# Nanobody mutations against a Bacteroides glycosyltransferase

The target is a glycosyltransferase family 2 protein from Bacteroides, possibly a single domain of it.

Target sequence: SPLISVIVPVYNAENYVAKTIDSVLDQTYRNFELILVDDGSEDQTKDILIKYASLHSRIKLICQSNQGQNRARETGANMAAGEYLFFLDADDLIKPLTLQALVDSSDNCRSDLVVSNIFL

Starting nanobody, numbered sequentially: EVQLVESGGGLVQAGGSLRLFCAASGFTFSDYFMSWLRQAPGKRREWVALISSDGVRAYADSVKDRFTISRDNAKNTVSLQMNSLKPEDTAIYFCARLVQIGNVARVRRADYWGQGTQVTVSS

Folding the sequences together gives this model.
Amino acid sequence: SPLISVIVPVYNAENYVAKTIDSVLDQTYRNFELILVDDGSEDQTKDILIKYASLHSRIKLICQSNQGQNRARETGANMAAGEYLFFLDADDLIKPLTLQALVDSSDNCRSDLVVSNIFL
Amino acid sequence: EVQLVESGGGLVQAGGSLRLFCAASGFTFSDYFMSWLRQAPGKRREWVALISSDGVRAYADSVKDRFTISRDNAKNTVSLQMNSLKPEDTAIYFCARLVQIGNVARVRRADYWGQGTQVTVSS
Repeated sequence: SPLISVIVPVYNAENYVAKTIDSVLDQTYRNFELILVDDGSEDQTKDILIKYASLHSRIKLICQSNQGQNRARETGANMAAGEYLFFLDADDLIKPLTLQALVDSSDNCRSDLVVSNIFL
Repeated sequence: EVQLVESGGGLVQAGGSLRLFCAASGFTFSDYFMSWLRQAPGKRREWVALISSDGVRAYADSVKDRFTISRDNAKNTVSLQMNSLKPEDTAIYFCARLVQIGNVARVRRADYWGQGTQVTVSS
């Protein structure tokens, strides 16, 4: 089972980031790490992320000063150990089978059958 | 037809610098993550660096802080600036296109790569 690194850049997302994290934790595919990169949030976001990281060994939290989403993605990507990189925005949700479908598709991939946030 | 053509390799002294270039054609370059791979004699091919369509970069630990990957979507090119070169960097370097699954996920596995360009670092 390949390791999937789910990378989430986060900035001022106190109202939605918990649901996004929950959607990753609810995945049927279990061989993942979740890398949360707090990009210098000024609201309660960082407190939320710290709580999740303390409760889940698969979550890694990295904090940086605000440098923008692409820099936060770079930070996460450089810490990622996974064969798969999956960039997820802090306000997007994924369905429970999303990561499993990703792995299944890569082994026998017909790219015209796999679309963003919609799997068949 | 997908084509990736590497150039810029050569012989360089340890501690020196070299810049590799890759010209891409036959696909929508701006949609794909690109990568540099390398293969030393008698060893398996390993990834060196990757760059997303939007410029997000990641590196293998062995080259971090010494190598810089860049892309120019207008010219369909990828480059690799290699500084502080060491004899262990000696290898054939390949430009590679990474496997894409939809528009939200990428695999660190290449589906196309070029013929490569030789980099030799003397002590």

All structures and effects described here come from computation, and none has been measured in an experiment.

## Val56→Trp

The starting nanobody, the first baseline, has no reliably modelled position on the target. What does replacing its CDR2 Val56 with tryptophan do?

Result: Predicted affinity decreases, and valine stays. The mutant cannot be placed either, so no contacts explain the loss.

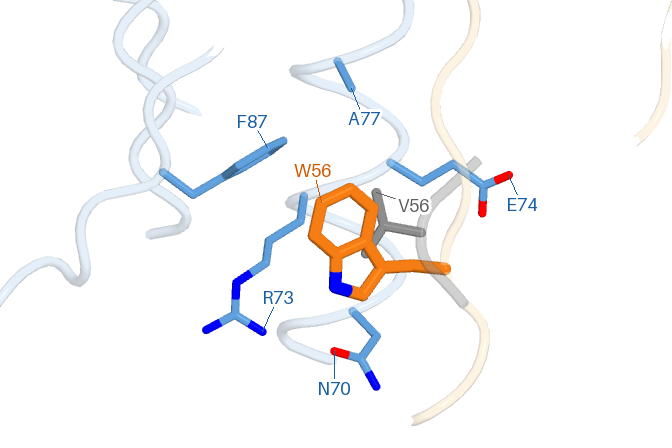
Val56→Trp, with the old side chain gray, the new one orange, and target Asn70, Arg73, Glu74, Ala77 and Phe87 blue. Here and below, any dashes link polar atoms that lie close in one sampled model; the text goes by what most predictions agree on, which may be fewer bonds.

## Arg106→Leu

Binder Arg106, in CDR3, likewise has no assignable contacts. Does leucine change anything?

Result: Computed binding is essentially unchanged, and the mutation is dropped. The nanobody's placement remains uncertain.

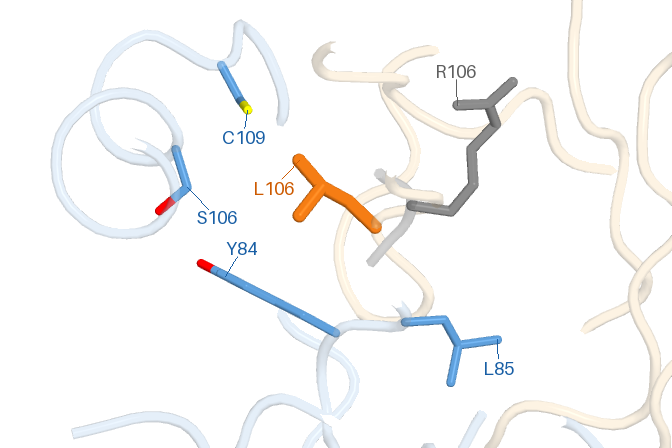
Arg106→Leu with target Tyr84, Leu85, Ser106 and Cys109.

## Val107→Arg

What happens when binder Val107, also in CDR3 and without known partners, becomes arginine?

Result: Predicted affinity increases, and this mutant becomes the baseline. A defined pose appears, in which Arg107 hydrogen-bonds to the backbone of target Ala80, Ala81 and Gly82, rests against Ala81 and Leu85, and pairs its main chain with that of Glu83. Arginine probably anchors CDR3 by donating hydrogen bonds to the target loop's carbonyls, which valine's side chain cannot do.

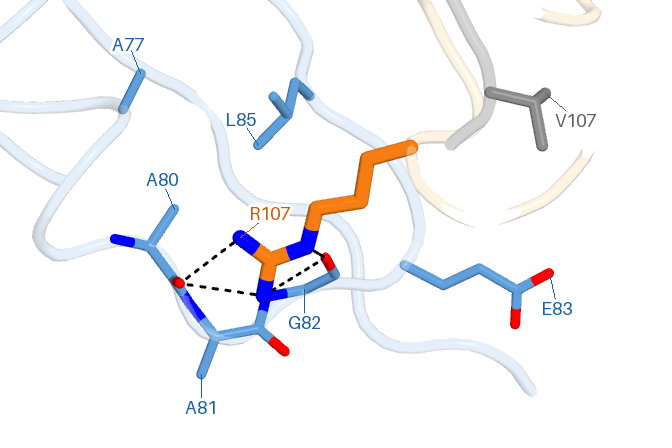
Val107→Arg, the earlier binder overlaid on the mutant's pose, with target Ala77, Ala80, Ala81, Gly82, Glu83 and Leu85.

## Ile101→Gly

CDR3 Ile101 lies against the target's helical Leu102, Ser105 and Ser106. How does glycine fare there?

Result: Computed binding goes down, so isoleucine is retained. The pose becomes uncertain, perhaps because glycine removes the helix contact and loosens the loop.

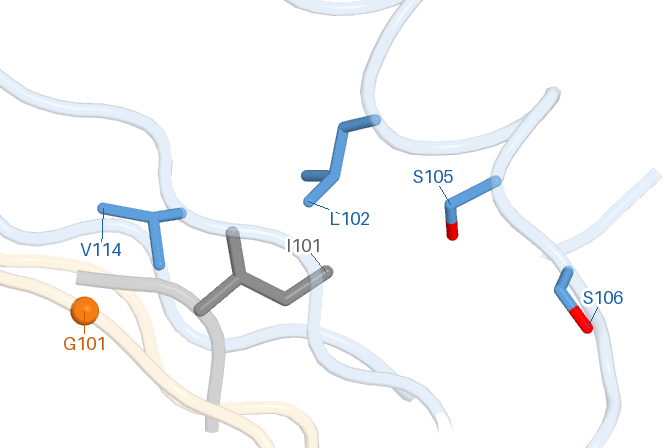
Ile101→Gly with target Leu102, Ser105, Ser106 and Val114.

## Arg109→Ile

CDR3 Arg109 touches target Val114. What follows from putting isoleucine beside this nonpolar residue?

Result: Predicted affinity decreases sharply, and the baseline stands. No reliable pose remains, suggesting that arginine's reach or charge matters more than a hydrophobic match.

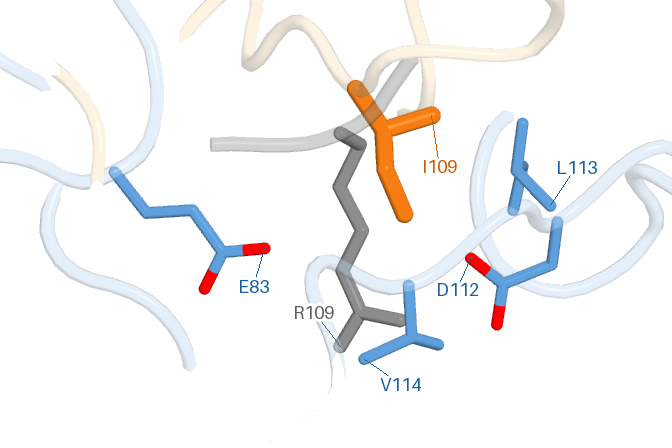
Arg109→Ile, overlaid on the baseline's pose, with target Glu83, Asp112, Leu113 and Val114.

## Asp111→Pro

CDR3 Asp111 only grazes target Ser111 and Leu113. What does proline do here?

Result: The mutation is predicted to diminish binding greatly and is discarded. The nanobody loses its defined placement. Such faint contacts hardly explain this, but proline's rigid ring may distort the base of CDR3.

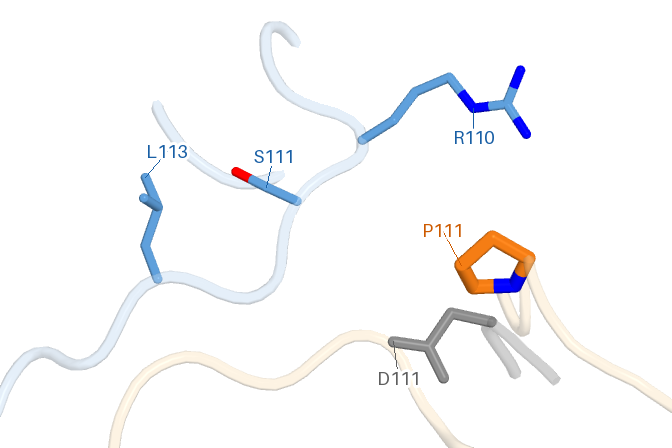
Asp111→Pro with target Arg110, Ser111 and Leu113.

## Arg106→Asn

Binder Arg106 now forms a salt bridge with target Glu83, leans on Tyr84 and hydrogen-bonds to target Ser106. How does the shorter, neutral asparagine compare?

Result: Computed binding goes up, giving a new baseline. Asn106 both touches and hydrogen-bonds to target Glu83 and Tyr84. The nanobody repositions, so that its Arg108 meets target Glu83 and Leu120 while its Arg107 stops resting on target Ala81. A compact polar residue may permit a fit that outweighs the lost salt bridge.

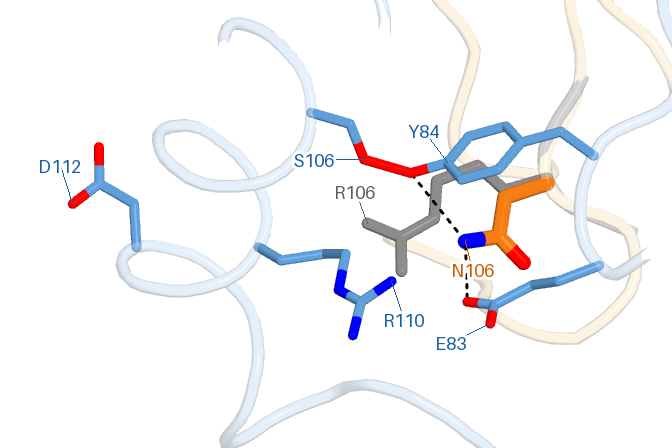
Arg106→Asn with target Glu83, Tyr84, Ser106, Arg110 and Asp112.

## Ala110→Gly

CDR3 Ala110 brushes target Asn117 and Ile118. What is the effect of removing its methyl group?

Result: Predicted affinity decreases, and alanine is kept. Gly110 finds no lasting partner, and the nanobody moves, losing the packing of its Arg57 against target Glu74 and its Arg108 against target Leu120. Added loop flexibility is a plausible cause.

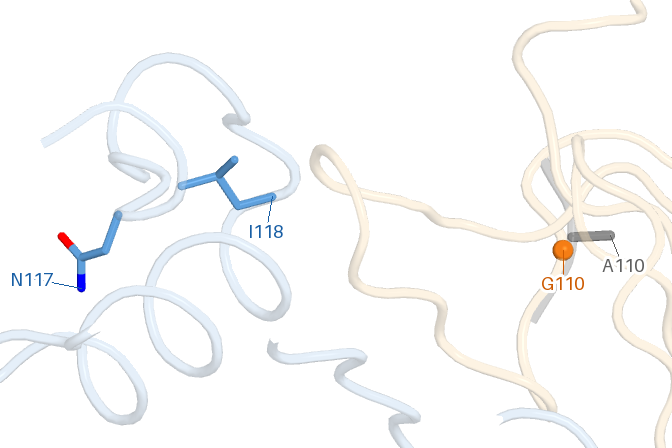
Ala110→Gly with target Asn117 and Ile118.

## Ala105→Val

CDR3 Ala105 shares a main-chain hydrogen bond with Leu85 in a target strand. What happens with valine?

Result: The mutation is predicted to boost binding strongly and joins the baseline. Val105 keeps the hydrogen bond and also presses against Leu85. Binder Asn103 gains contact with target Phe86 and main-chain pairing with Phe87. Valine favors extended backbones, so it probably helps CDR3 align along the strand.

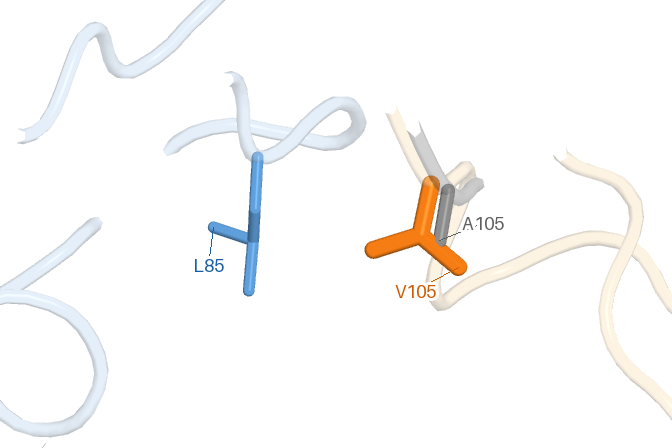
Ala105→Val with target Leu85.

## Asn103→Ile

CDR3 Asn103 touches target Phe86 and hydrogen-bonds to the Phe87 backbone through both its side chain and its main chain. How does isoleucine do among these aromatics?

Result: Computed binding goes down steeply, so asparagine remains. In an altered pose, Ile103 contacts target Phe86 and Phe119, and binder Arg107 settles against target Ala80. The hydrogen bonds to Phe87 disappear, and nonpolar contact apparently cannot replace them.

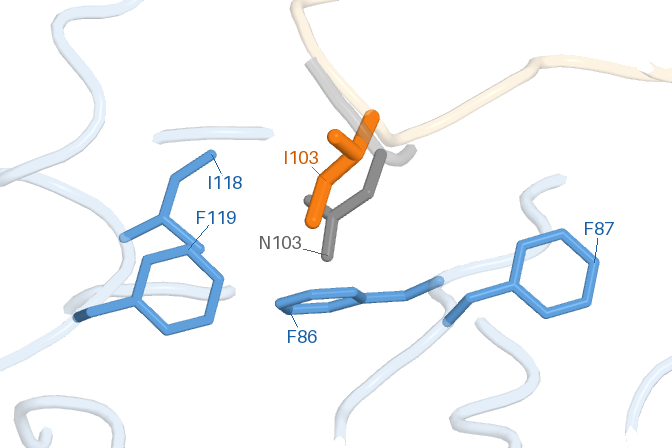
Asn103→Ile with target Phe86, Phe87, Ile118 and Phe119.

## Asn106→Gly

Binder Asn106 currently sits against target Glu83 and Tyr84, hydrogen-bonding to the former. What if it becomes glycine?

Result: A large decrease in predicted affinity leaves the baseline in place. Gly106 scarcely reaches either residue. Binder Arg109 gains packing and a hydrogen bond with target Tyr84, but binder Val56 and Arg108 lose their packing with target Phe87 and Glu83, respectively. Asparagine likely supplies both polar contact and restraint on the loop.

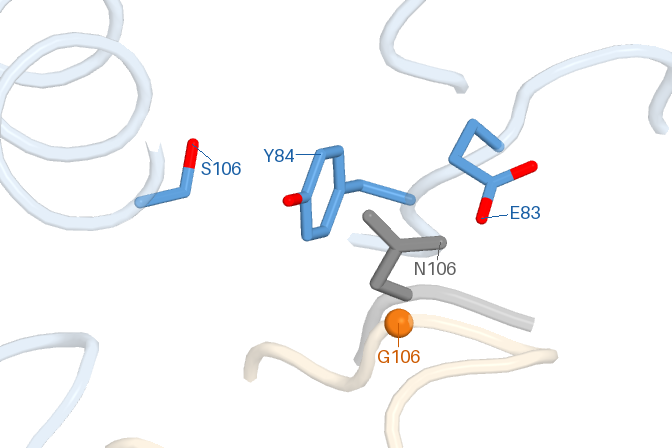
Asn106→Gly with target Glu83, Tyr84 and Ser106.

## Phe33→Tyr

CDR1 Phe33 rests against target Phe87. Does adding a hydroxyl matter?

Result: Tyrosine is predicted to diminish binding and is not adopted. Tyr33 still touches target Phe87, but binder Val56 no longer does. The hydroxyl may disturb this nonpolar cluster.

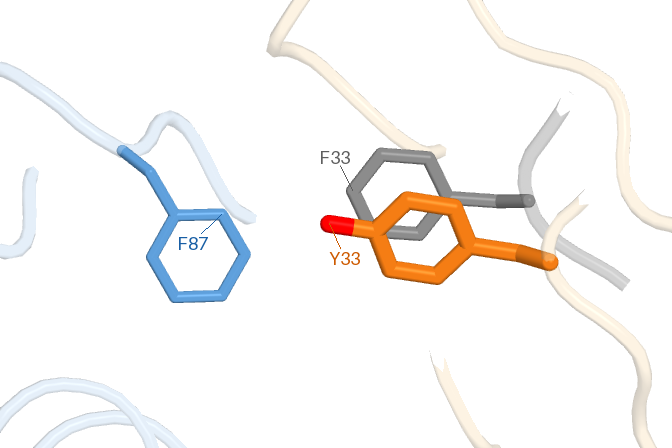
Phe33→Tyr with target Phe87.

## Arg109→Val

In the present baseline, binder Arg109 lies against target Phe119. How does valine compare?

Result: Computed binding goes down, and arginine stays. Val109 contacts target Leu113 instead. As with isoleucine, a branched nonpolar side chain seems a poor substitute for a long, charged one.

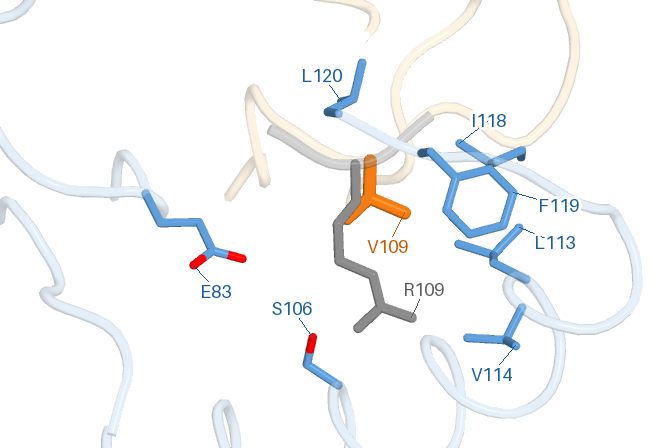
Arg109→Val with target residues including Leu113, Val114, Ile118, Phe119 and Leu120.

## Val56→Thr

Binder Val56 now nestles between target Phe87 and the helical Asn70, Arg73 and Glu74. What does threonine, similar in shape but polar, do?

Result: Predicted affinity decreases markedly, and the mutant is set aside. Thr56 loses Asn70 but keeps the other contacts. Binder Asp54 gains a salt bridge with target Arg73, while binder Asn103 loses contact with target Phe86. The cost of burying a hydroxyl may account for the drop.

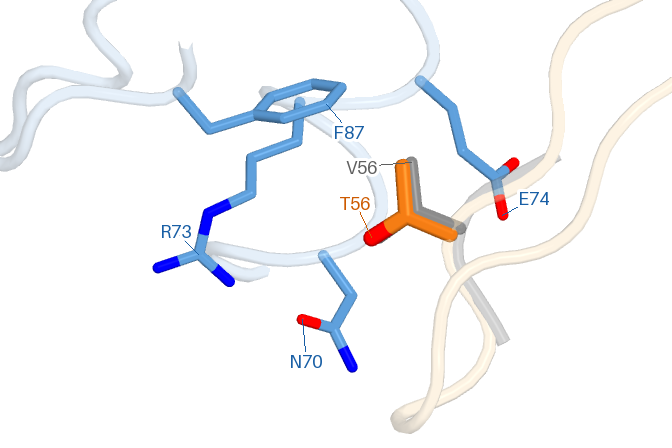
Val56→Thr with target Asn70, Arg73, Glu74 and Phe87.

## Arg107→Gln

Binder Arg107 hydrogen-bonds to the backbone of target Ala80 and Gly82, pairs main chains with Glu83 and touches Leu85. What happens with glutamine?

Result: Computed binding goes down substantially, so arginine is retained. The nanobody moves, and Gln107 keeps these interactions except the bond to Ala80. Arginine's longer, charged side chain probably spans the target loop better.

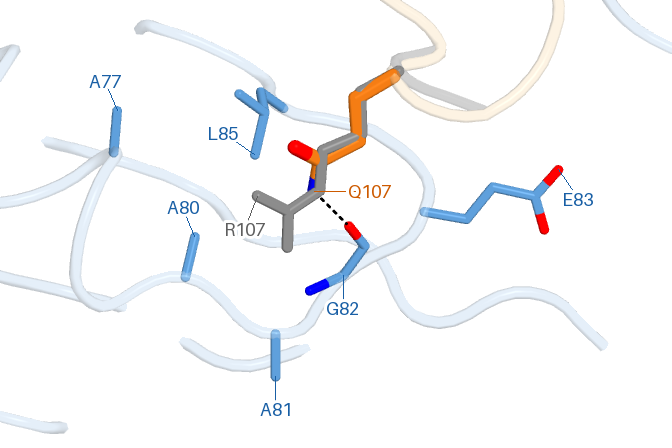
Arg107→Gln with target Ala77, Ala80, Ala81, Gly82, Glu83 and Leu85.

## Ala105→Val, Arg106→Asn and Val107→Arg together

The best design carries these three mutations. It has a confidently modelled interface and far higher predicted affinity than the starting nanobody.

Final sequence: EVQLVESGGGLVQAGGSLRLFCAASGFTFSDYFMSWLRQAPGKRREWVALISSDGVRAYADSVKDRFTISRDNAKNTVSLQMNSLKPEDTAIYFCARLVQIGNVVNRRRADYWGQGTQVTVSS

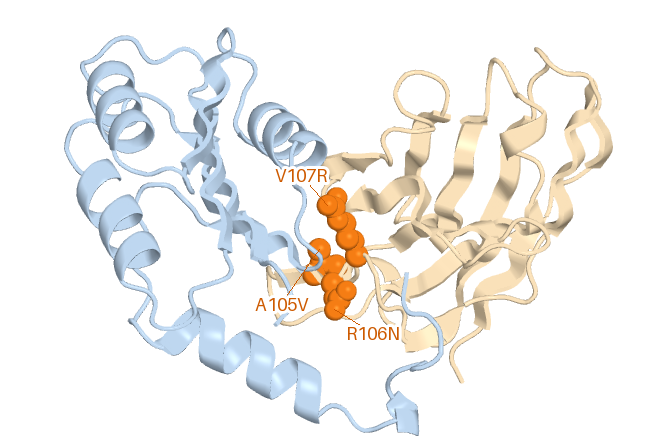
The final complex, with the target pale blue, the binder pale orange and the mutated side chains as orange spheres.

## What this target wants from a binder

The predictions favor a CDR3 whose main chain pairs with target Glu83, Leu85 and Phe87. Along it, they prefer asparagine at 103 for backbone hydrogen bonding, valine at 105 against target Leu85, a compact polar residue at 106 beside target Glu83 and Tyr84, and arginine at 107 to reach the backbone of target Ala80 and Gly82.

Around this core, they favor the binder's nonpolar Phe33 and Val56 against target Phe87, Ile101 against the helix bearing target Ser105, and the long Arg109 beside target Phe119.

On the binder, they disfavor glycine at 101, 106 or 110, proline at 111, branched nonpolar residues at 103 or 109, glutamine at 107, hydroxyls at 33 or 56 and, at least in the starting design, tryptophan at 56.